Reviewing a nanobody against a DUF1311 domain-containing protein from Pseudomonas

The target is a DUF1311 domain-containing protein from Pseudomonas, possibly one domain of a longer chain. The binder is a nanobody of 122 residues, numbered sequentially along the chain shown. Structures and binding effects alike are computed, not measured; however plausible, they are predictions only.

Target sequence: MMALSGFTNERIPIVYRKASLILCLSCLPFLSQAADYDIKKYCAKVSESVGGSAQIELGCRDLEADAKAEIPAKNASPKILKYCDQVAKSVGGSYQILGGCIDQELEAQAQLDK

Starting design: QVQLQESGGGSVQAGGSLKLSCAASGRLFSKSPVGWFRQAPGQDREFVATITWNGRAFYADSVKGRFTISRDNAKNTGYLQMNSLKPEDTAVYYCAALWAAFYITSDDLGYWGQGTQVTVSS

Folding the sequences together gives this model.
């Protein structure tokens, strides 16, 4: 299971006594994991909340996919991404919520920079 | 940052029509899905309709075919045209500028109006 965290690994010399080695598996999450939300699971819960609507579930999946594709273009800082990922996860992991949070944080930052 | 004000509520006989408006102020309206929700006394808030920033609309089954959601981004205004009204449509109607078109009941994610009463008498 991948941890959601920043990259902290450094190059580590190979242990010459063969007793320890740097498992490059510890490199596995050096990628700043952008949100990896389960769209199907989220949208199934959305559908349940309105009484089990197939049109809502399919619409939800389409909108989640669109929102996911739009995240990189928002150019959110790592700080904003980390905060908004936490917000999106608090409601079950939604790309629409992630995107909306990012938009609000960017607007707020623009106000503070004035 | 977005303030919303509903208008157009009132009393009407069954079979009648009303058009609700949701006027927004603030910078993010044109990026936000607009939603309409309603709450009758003693009941949970109920999803009615939502429309994306680019005009894709979705409806609760109970209103599909009778209600039409629309938006005018140039005027920062959302609309809900309600036709063939029934007594069970009686509720306070809320508009919202949302972070997502659909919610799992997390009511804090977005901006909400104060509500407008719709009463449908038989």

The starting design sits on a mostly helical surface of the target. In CDR1, Arg27 forms a salt bridge with target Glu107, although target Lys114, of like charge, is close by, and Leu28 packs against Gln104 and Glu107. In CDR2, Arg56 pairs with target Asp62, while Thr52 and Phe58 rest on a greasy patch around Leu63; framework Phe47 adds contacts to Val50 and Ile56. CDR3 supplies the rest: Trp99, Ala100 and Leu109 gather around target Ile97, Phe102 and Ile104 reach toward Val46, the backbone of Ala101 hydrogen-bonds to Gln96, and Tyr111 hydrogen-bonds to Gln104. This design is the first template.

Trial 1. The mutations are Thr52 to Ser in CDR2 and Ile104 to Ser in CDR3. Judged against the template, the double variant's hold on the target is predicted to be far looser, so the template stays. Thr52 packs on target Leu63, and Ile104 on Tyr42, Lys45 and Val46. The variant has no reliable modelled placement, so its new contacts cannot be read. Both mutations trim nonpolar surface, which may contribute, but their effects are not separated.

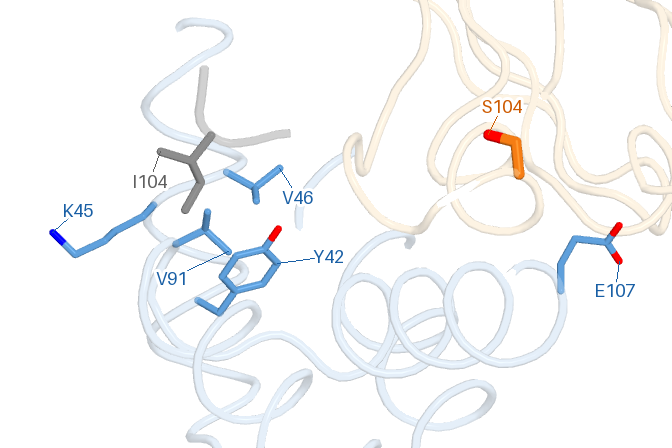
Ile104 to Ser laid onto the earlier design's pose, near target Tyr42, Lys45 and Val46, with the old side chain gray, the new one orange and the target blue. Only one of the repeated predictions is pictured each time, with dashes for its possible hydrogen bonds; the text follows the consensus of the predictions, so the two can differ.

Trial 2. The mutations are Ser32 to Leu in CDR1 and Ala100 to Gly in CDR3. Per the model, the pair probably enhances recognition of the target, and the variant becomes the template. Residue 32 has no steady target contact before or after. Ala100 packs on target Gln96 and Ile97, whereas Gly100 only grazes them. The contacts therefore do not explain the gain, and the credit cannot be divided between the two.

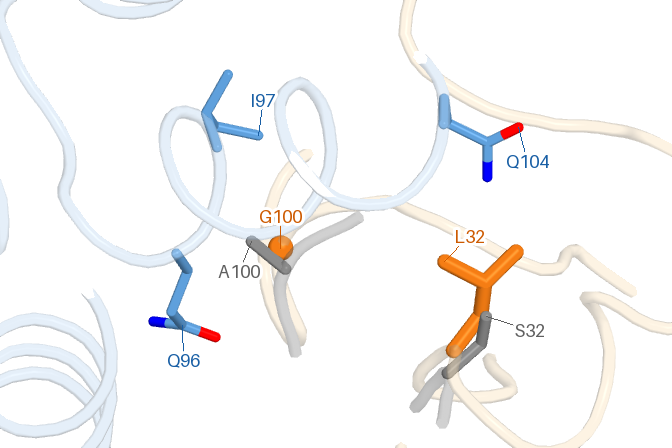
Ser32 to Leu and Ala100 to Gly, with target Gln96, Ile97 and Gln104.

Trial 3. The mutations, both in CDR3, are Trp99 to Phe and Ile104 to Ser. The interaction between the target and this variant is predicted to be essentially unaffected, and the template is kept. Trp99 packs on target Val87, Ile97, Gly100, Cys101 and Gln104; Phe99 keeps all of these but Val87. Ile104, which packs on Ser49 in this template, gives way to a serine with no steady contact. Phe99 may hold its place because it is still aromatic and nonpolar.

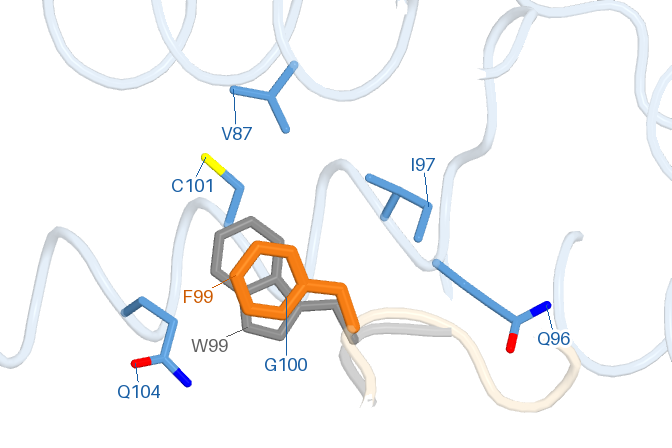
Trp99 to Phe, beside target Val87, Ile97, Gly100, Cys101 and Gln104.

Trial 4. The mutations are Arg56 to Ala in CDR2 and Leu109 to Asp in CDR3. The affinity of the double variant, set against the template, is predicted to come out far behind, and the template stands. Arg56 forms the salt bridge with target Asp62, and Leu109 packs on Ile97. No dependable pose emerges for the variant. Alanine cannot replace the lost positive charge, and aspartate puts a negative charge where a greasy side chain was; either could be responsible.

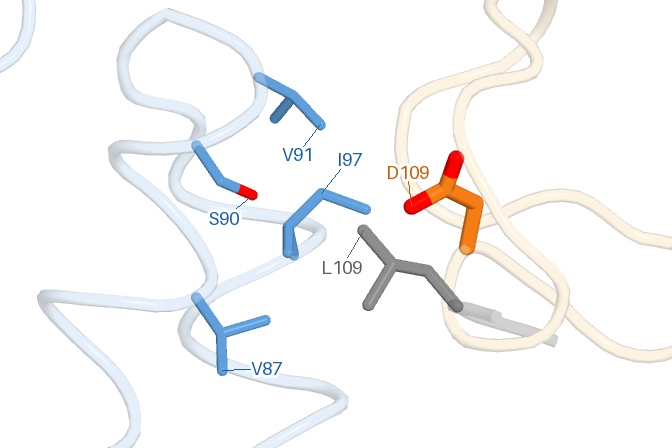
Leu109 to Asp, with target Val87, Ser90, Val91 and Ile97.

Trial 5. The mutations are Arg27 to Tyr in CDR1 and Phe58 to Asn in CDR2. Judged against the template, the variant's hold on the target is expected to be far looser, and nothing is carried forward. Arg27 bridges to target Glu107, and Phe58 packs on Ile56, Gly59 and Leu63. The model does not place the variant with confidence. A likely handicap is the pairing of a lost charge with a polar side chain on a nonpolar patch, though the shares are unknown.

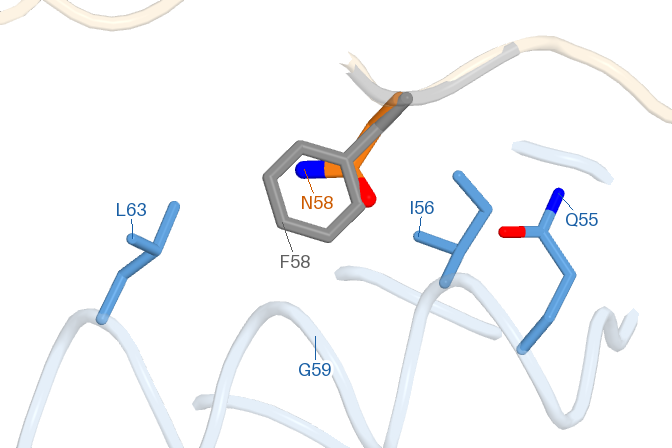
Phe58 to Asn laid onto the earlier design's pose, near target Gln55, Ile56, Gly59 and Leu63.

Trial 6. The mutations are Arg27 to Tyr in CDR1 and Ala101 to Tyr in CDR3. Per the model, the pair probably impairs recognition of the target, and the template is unchanged. Tyr27 still packs on target Glu107 but gives up the salt bridge. Tyr101 keeps its backbone hydrogen bond to Gln96 and adds packing on Gln96 and Leu63, while Leu109 gains Val91. The extra contacts do not pay off overall, perhaps because the charge pairing at Glu107 is gone.

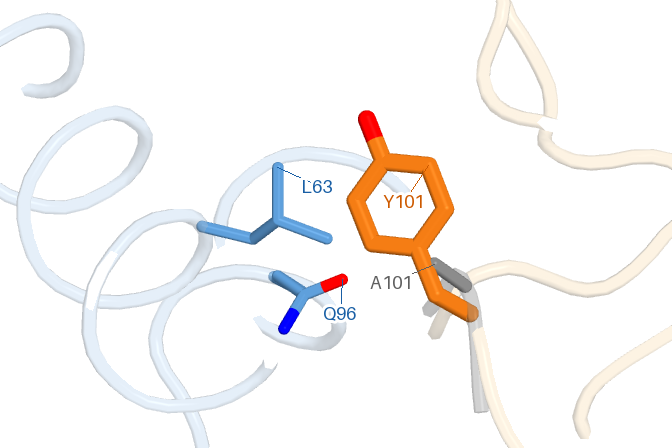
Ala101 to Tyr, with target Leu63 and Gln96.

Trial 7. The mutations, both in CDR2, are Arg56 to Asn and Phe58 to His. The interaction between the target and this variant is predicted to suffer badly, and the template remains. Arg56 pairs with target Asp62; Phe58 packs on Ile56, Gly59 and Leu63. The variant's own contacts are too uncertain to describe. Asparagine is neutral and cannot form the salt bridge, and histidine is more polar than phenylalanine, so both changes plausibly work against this surface.

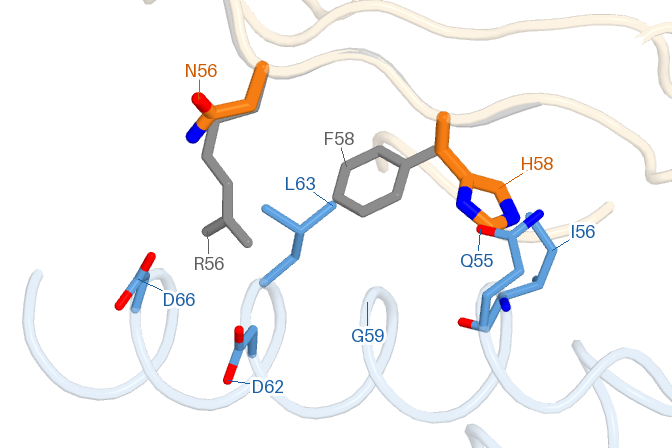
Arg56 to Asn and Phe58 to His laid onto the earlier design's pose, with target Ile56, Gly59, Asp62 and Leu63.

Trial 8. The mutations, both in CDR3, are Trp99 to Phe and Ile104 to His. The affinity of this variant, set against the template, is predicted to come out ahead, and it becomes the template. Phe99 keeps target Ile97, Gly100, Cys101 and Gln104 but loses Val87. Ile104 packs on Ser49; the His104 side chain instead hydrogen-bonds to the backbone of Ser49. Leu28 gains Asp103, and Phe102 loses Leu63. Trial 3 pairs the same Phe99 with Ser104 in the same template without a gain, so histidine looks better than serine here, perhaps through that hydrogen bond.

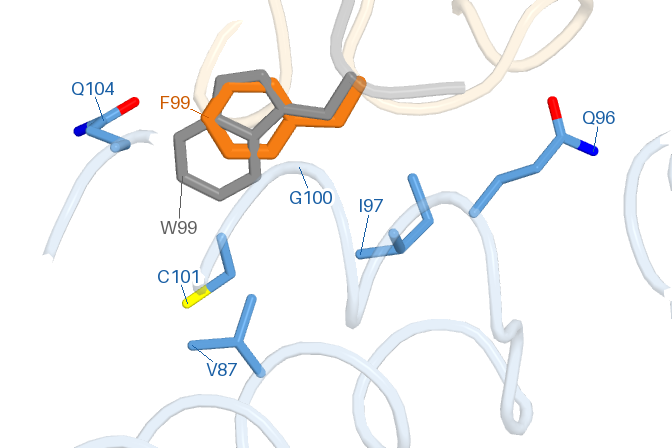
Trp99 to Phe, with target Val87, Ile97, Gly100, Cys101 and Gln104.

Trial 9. The mutations, both in CDR3, are Phe102 to Thr and Leu109 to Ile. Judged against the template, the variant's hold on the target is predicted to be far looser, and the template stays. Phe102 packs on target Val46, Ile56 and Cys60, and Leu109 on Ile97. The variant's position on the target is not resolved. Threonine is smaller and more polar than phenylalanine, which probably suits this greasy pocket less well, but the part played by Ile109 is open.

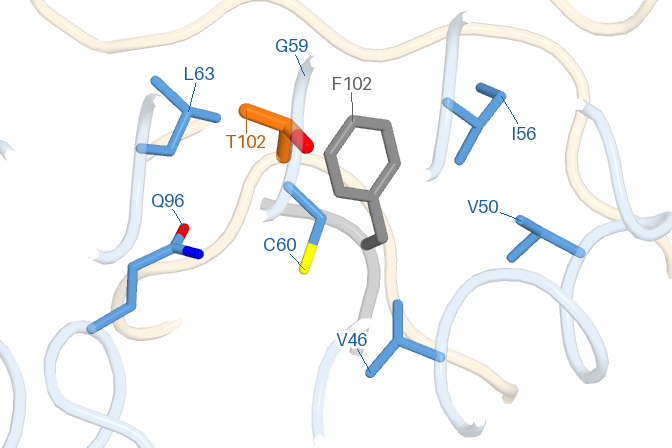
Phe102 to Thr laid onto the earlier design's pose, around target Val46, Ile56 and Cys60.

Trial 10. The mutations, both in CDR2, are Phe58 to Val and Tyr59 to Asp. Per the model, the pair probably impairs recognition of the target severely, and the template is retained. Phe58 packs on target Gly59 and Leu63, and the backbone of Tyr59 hydrogen-bonds to Gln55. What replaces these contacts is unclear. Valine is smaller than phenylalanine and has no ring, so it may cover the patch poorly; Asp59 may add to the harm.

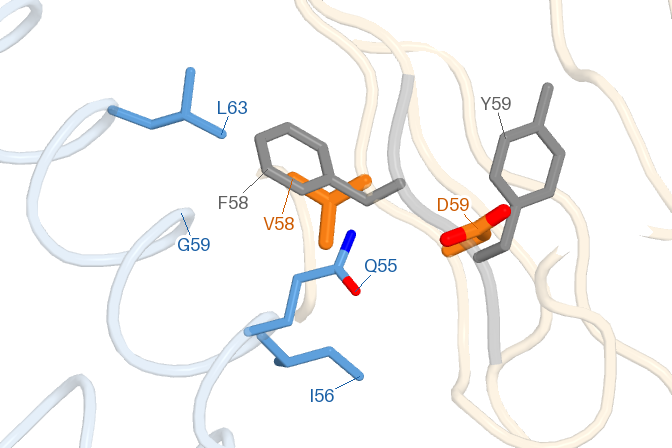
Phe58 to Val and Tyr59 to Asp, with target Gln55, Ile56, Gly59 and Leu63.

Trial 11. The mutations are Trp53 to Ser in CDR2 and Thr105 to Asp in CDR3. The interaction between the target and this variant is predicted to benefit, and it becomes the template. Residue 53 has no steady target contact as either tryptophan or serine, and residue 105 only brushes target Ser49 in both forms. The contacts give no reason for the gain, nor do they show which mutation matters.

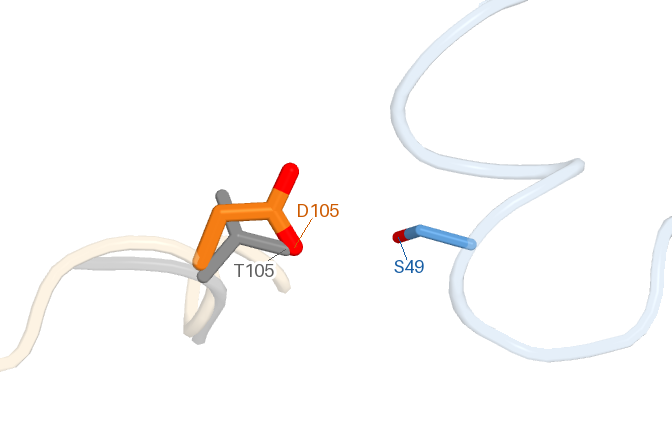
Thr105 to Asp, beside target Ser49.

Trial 12. The mutations are Arg56 to Gly in CDR2 and Ala101 to Thr in CDR3. The affinity of this variant, set against the template, is predicted to come out far behind, so neither mutation is kept. Arg56 forms the salt bridge with target Asp62, and the backbone of Ala101 hydrogen-bonds to Gln96. The variant's pose is not trustworthy enough to show what survives. Glycine has no side chain to answer Asp62's charge, a plausible part of the loss.

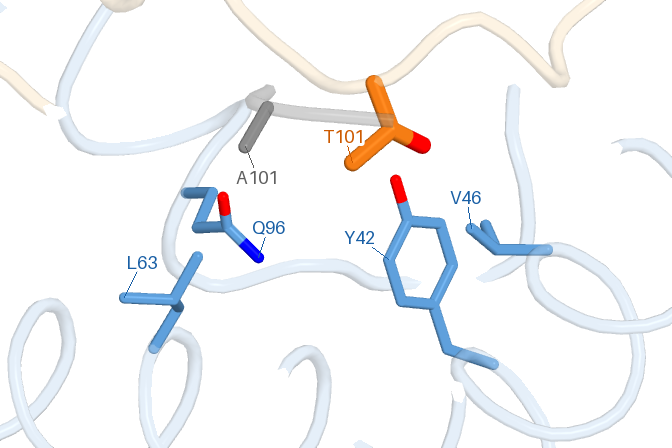
Ala101 to Thr laid onto the earlier design's pose, with target Tyr42, Val46, Leu63 and Gln96.

Trial 13. The mutations are Phe58 to Leu in CDR2 and Phe102 to Trp in CDR3. Judged against the template, the variant's hold on the target is predicted to be far looser, and the template stands. Phe58 packs on target Gly59 and Leu63; Phe102 on Val46, Ile56 and Cys60. No settled arrangement is modelled for the replacements. Both remain largely nonpolar, so size and shape may matter: leucine lacks the ring, and tryptophan is bulkier.

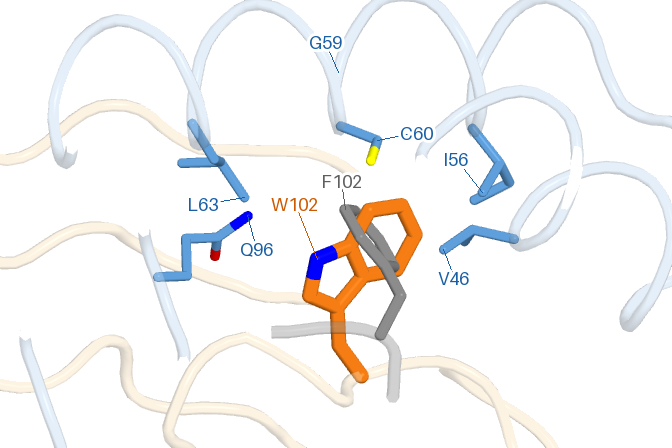
Phe102 to Trp, with target Val46, Ile56, Gly59 and Cys60.

Trial 14. The mutations, both in CDR3, are Gly100 to Ile and Tyr111 to Asp. Per the model, the pair probably impairs recognition of the target severely, and the template is unchanged. Gly100 lightly touches target Gln96 and Ile97, while Tyr111 hydrogen-bonds to Gln104. The new contacts cannot be assigned. Isoleucine adds bulk and aspartate swaps an aromatic ring for a negative charge; either might disturb the fit.

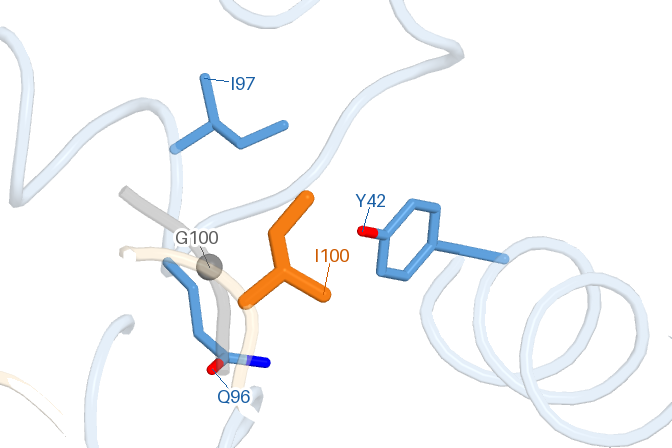
Gly100 to Ile, beside target Tyr42, Gln96 and Ile97.

Trial 15. The mutations, both in CDR3, are Phe102 to Val and Tyr111 to Leu. The interaction between the target and this variant is predicted to suffer badly, and the template remains. Phe102 packs on target Val46, Ile56 and Cys60, and Tyr111 hydrogen-bonds to Gln104. The model offers no firm view of the variant's contacts. Valine fills less space than phenylalanine, and leucine's side chain cannot hydrogen-bond, so both positions may lose something.

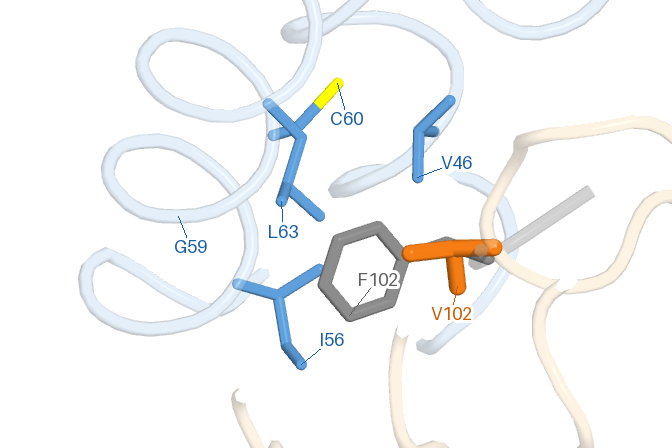
Phe102 to Val, with target Val46, Ile56, Gly59 and Cys60.

Trial 16. The mutations, both in CDR3, are Phe99 to Leu and Leu109 to Val. The affinity of this variant, set against the template, is predicted to come out behind, and the template is kept. Leu99 holds target Ile97, Gly100 and Cys101 but drops Gln104; Val109 leaves Ile97 for a faint touch on Val87. Phe102 gains Gly59 and Tyr111 packs on Gln104, while Lys31 loses Asp103 and Tyr103 loses Ile97. The smaller side chains probably cover the Ile97 region less fully.

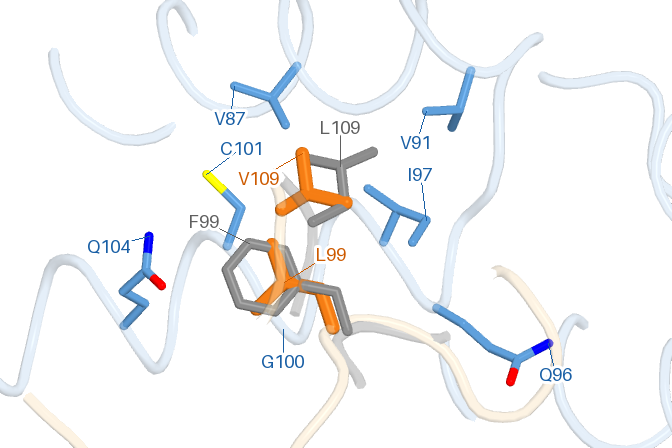
Phe99 to Leu and Leu109 to Val, around target Val87, Ile97, Gly100, Cys101 and Gln104.

The best design overall is the template set in trial 11. It carries Ser32 to Leu, Trp53 to Ser, Trp99 to Phe, Ala100 to Gly, Ile104 to His and Thr105 to Asp, and is predicted to bind far better than the starting design.

Final design: QVQLQESGGGSVQAGGSLKLSCAASGRLFSKLPVGWFRQAPGQDREFVATITSNGRAFYADSVKGRFTISRDNAKNTGYLQMNSLKPEDTAVYYCAALFGAFYHDSDDLGYWGQGTQVTVSS

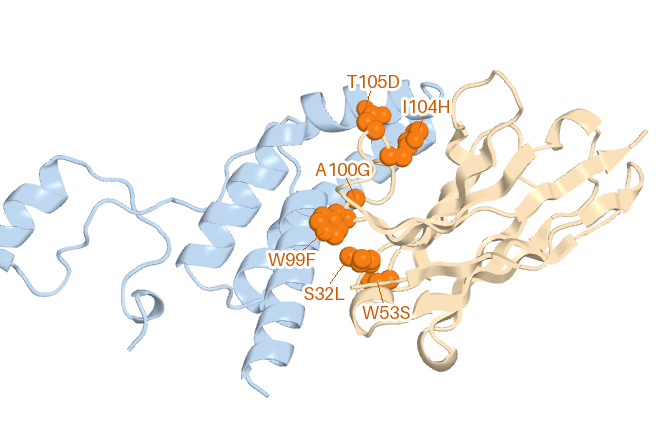
The whole final complex, target pale blue and binder pale orange, with the side chains that differ from the start shown as orange spheres.

What this target wants, as far as the predictions go, is a greasy, partly aromatic core flanked by positive charge. They favor arginine at binder positions 27 and 56, facing target Glu107 and Asp62; every variant that removes either one falls behind, though always alongside another mutation. They favor phenylalanine at 58, against Gly59 and Leu63, and at 102, against Val46, Ile56 and Cys60. Smaller, more polar or differently shaped replacements there all accompany large predicted losses, again never tested alone.

Around target Ile97, an aromatic at 99 and leucine at 109 are the safer choices, and tyrosine at 111 keeps the hydrogen bond to Gln104. At 104, histidine is favored over serine when Phe99 is present. Small residues at 100 and 101 look prudent, though the evidence is entangled with partner mutations. The gains that came with Leu32, Gly100, Ser53 and Asp105 are worth keeping, but the contacts do not explain them. The predictions advise against losing the arginine charges, putting acidic or polar groups on the greasy patches, or trimming the large side chains that cover them.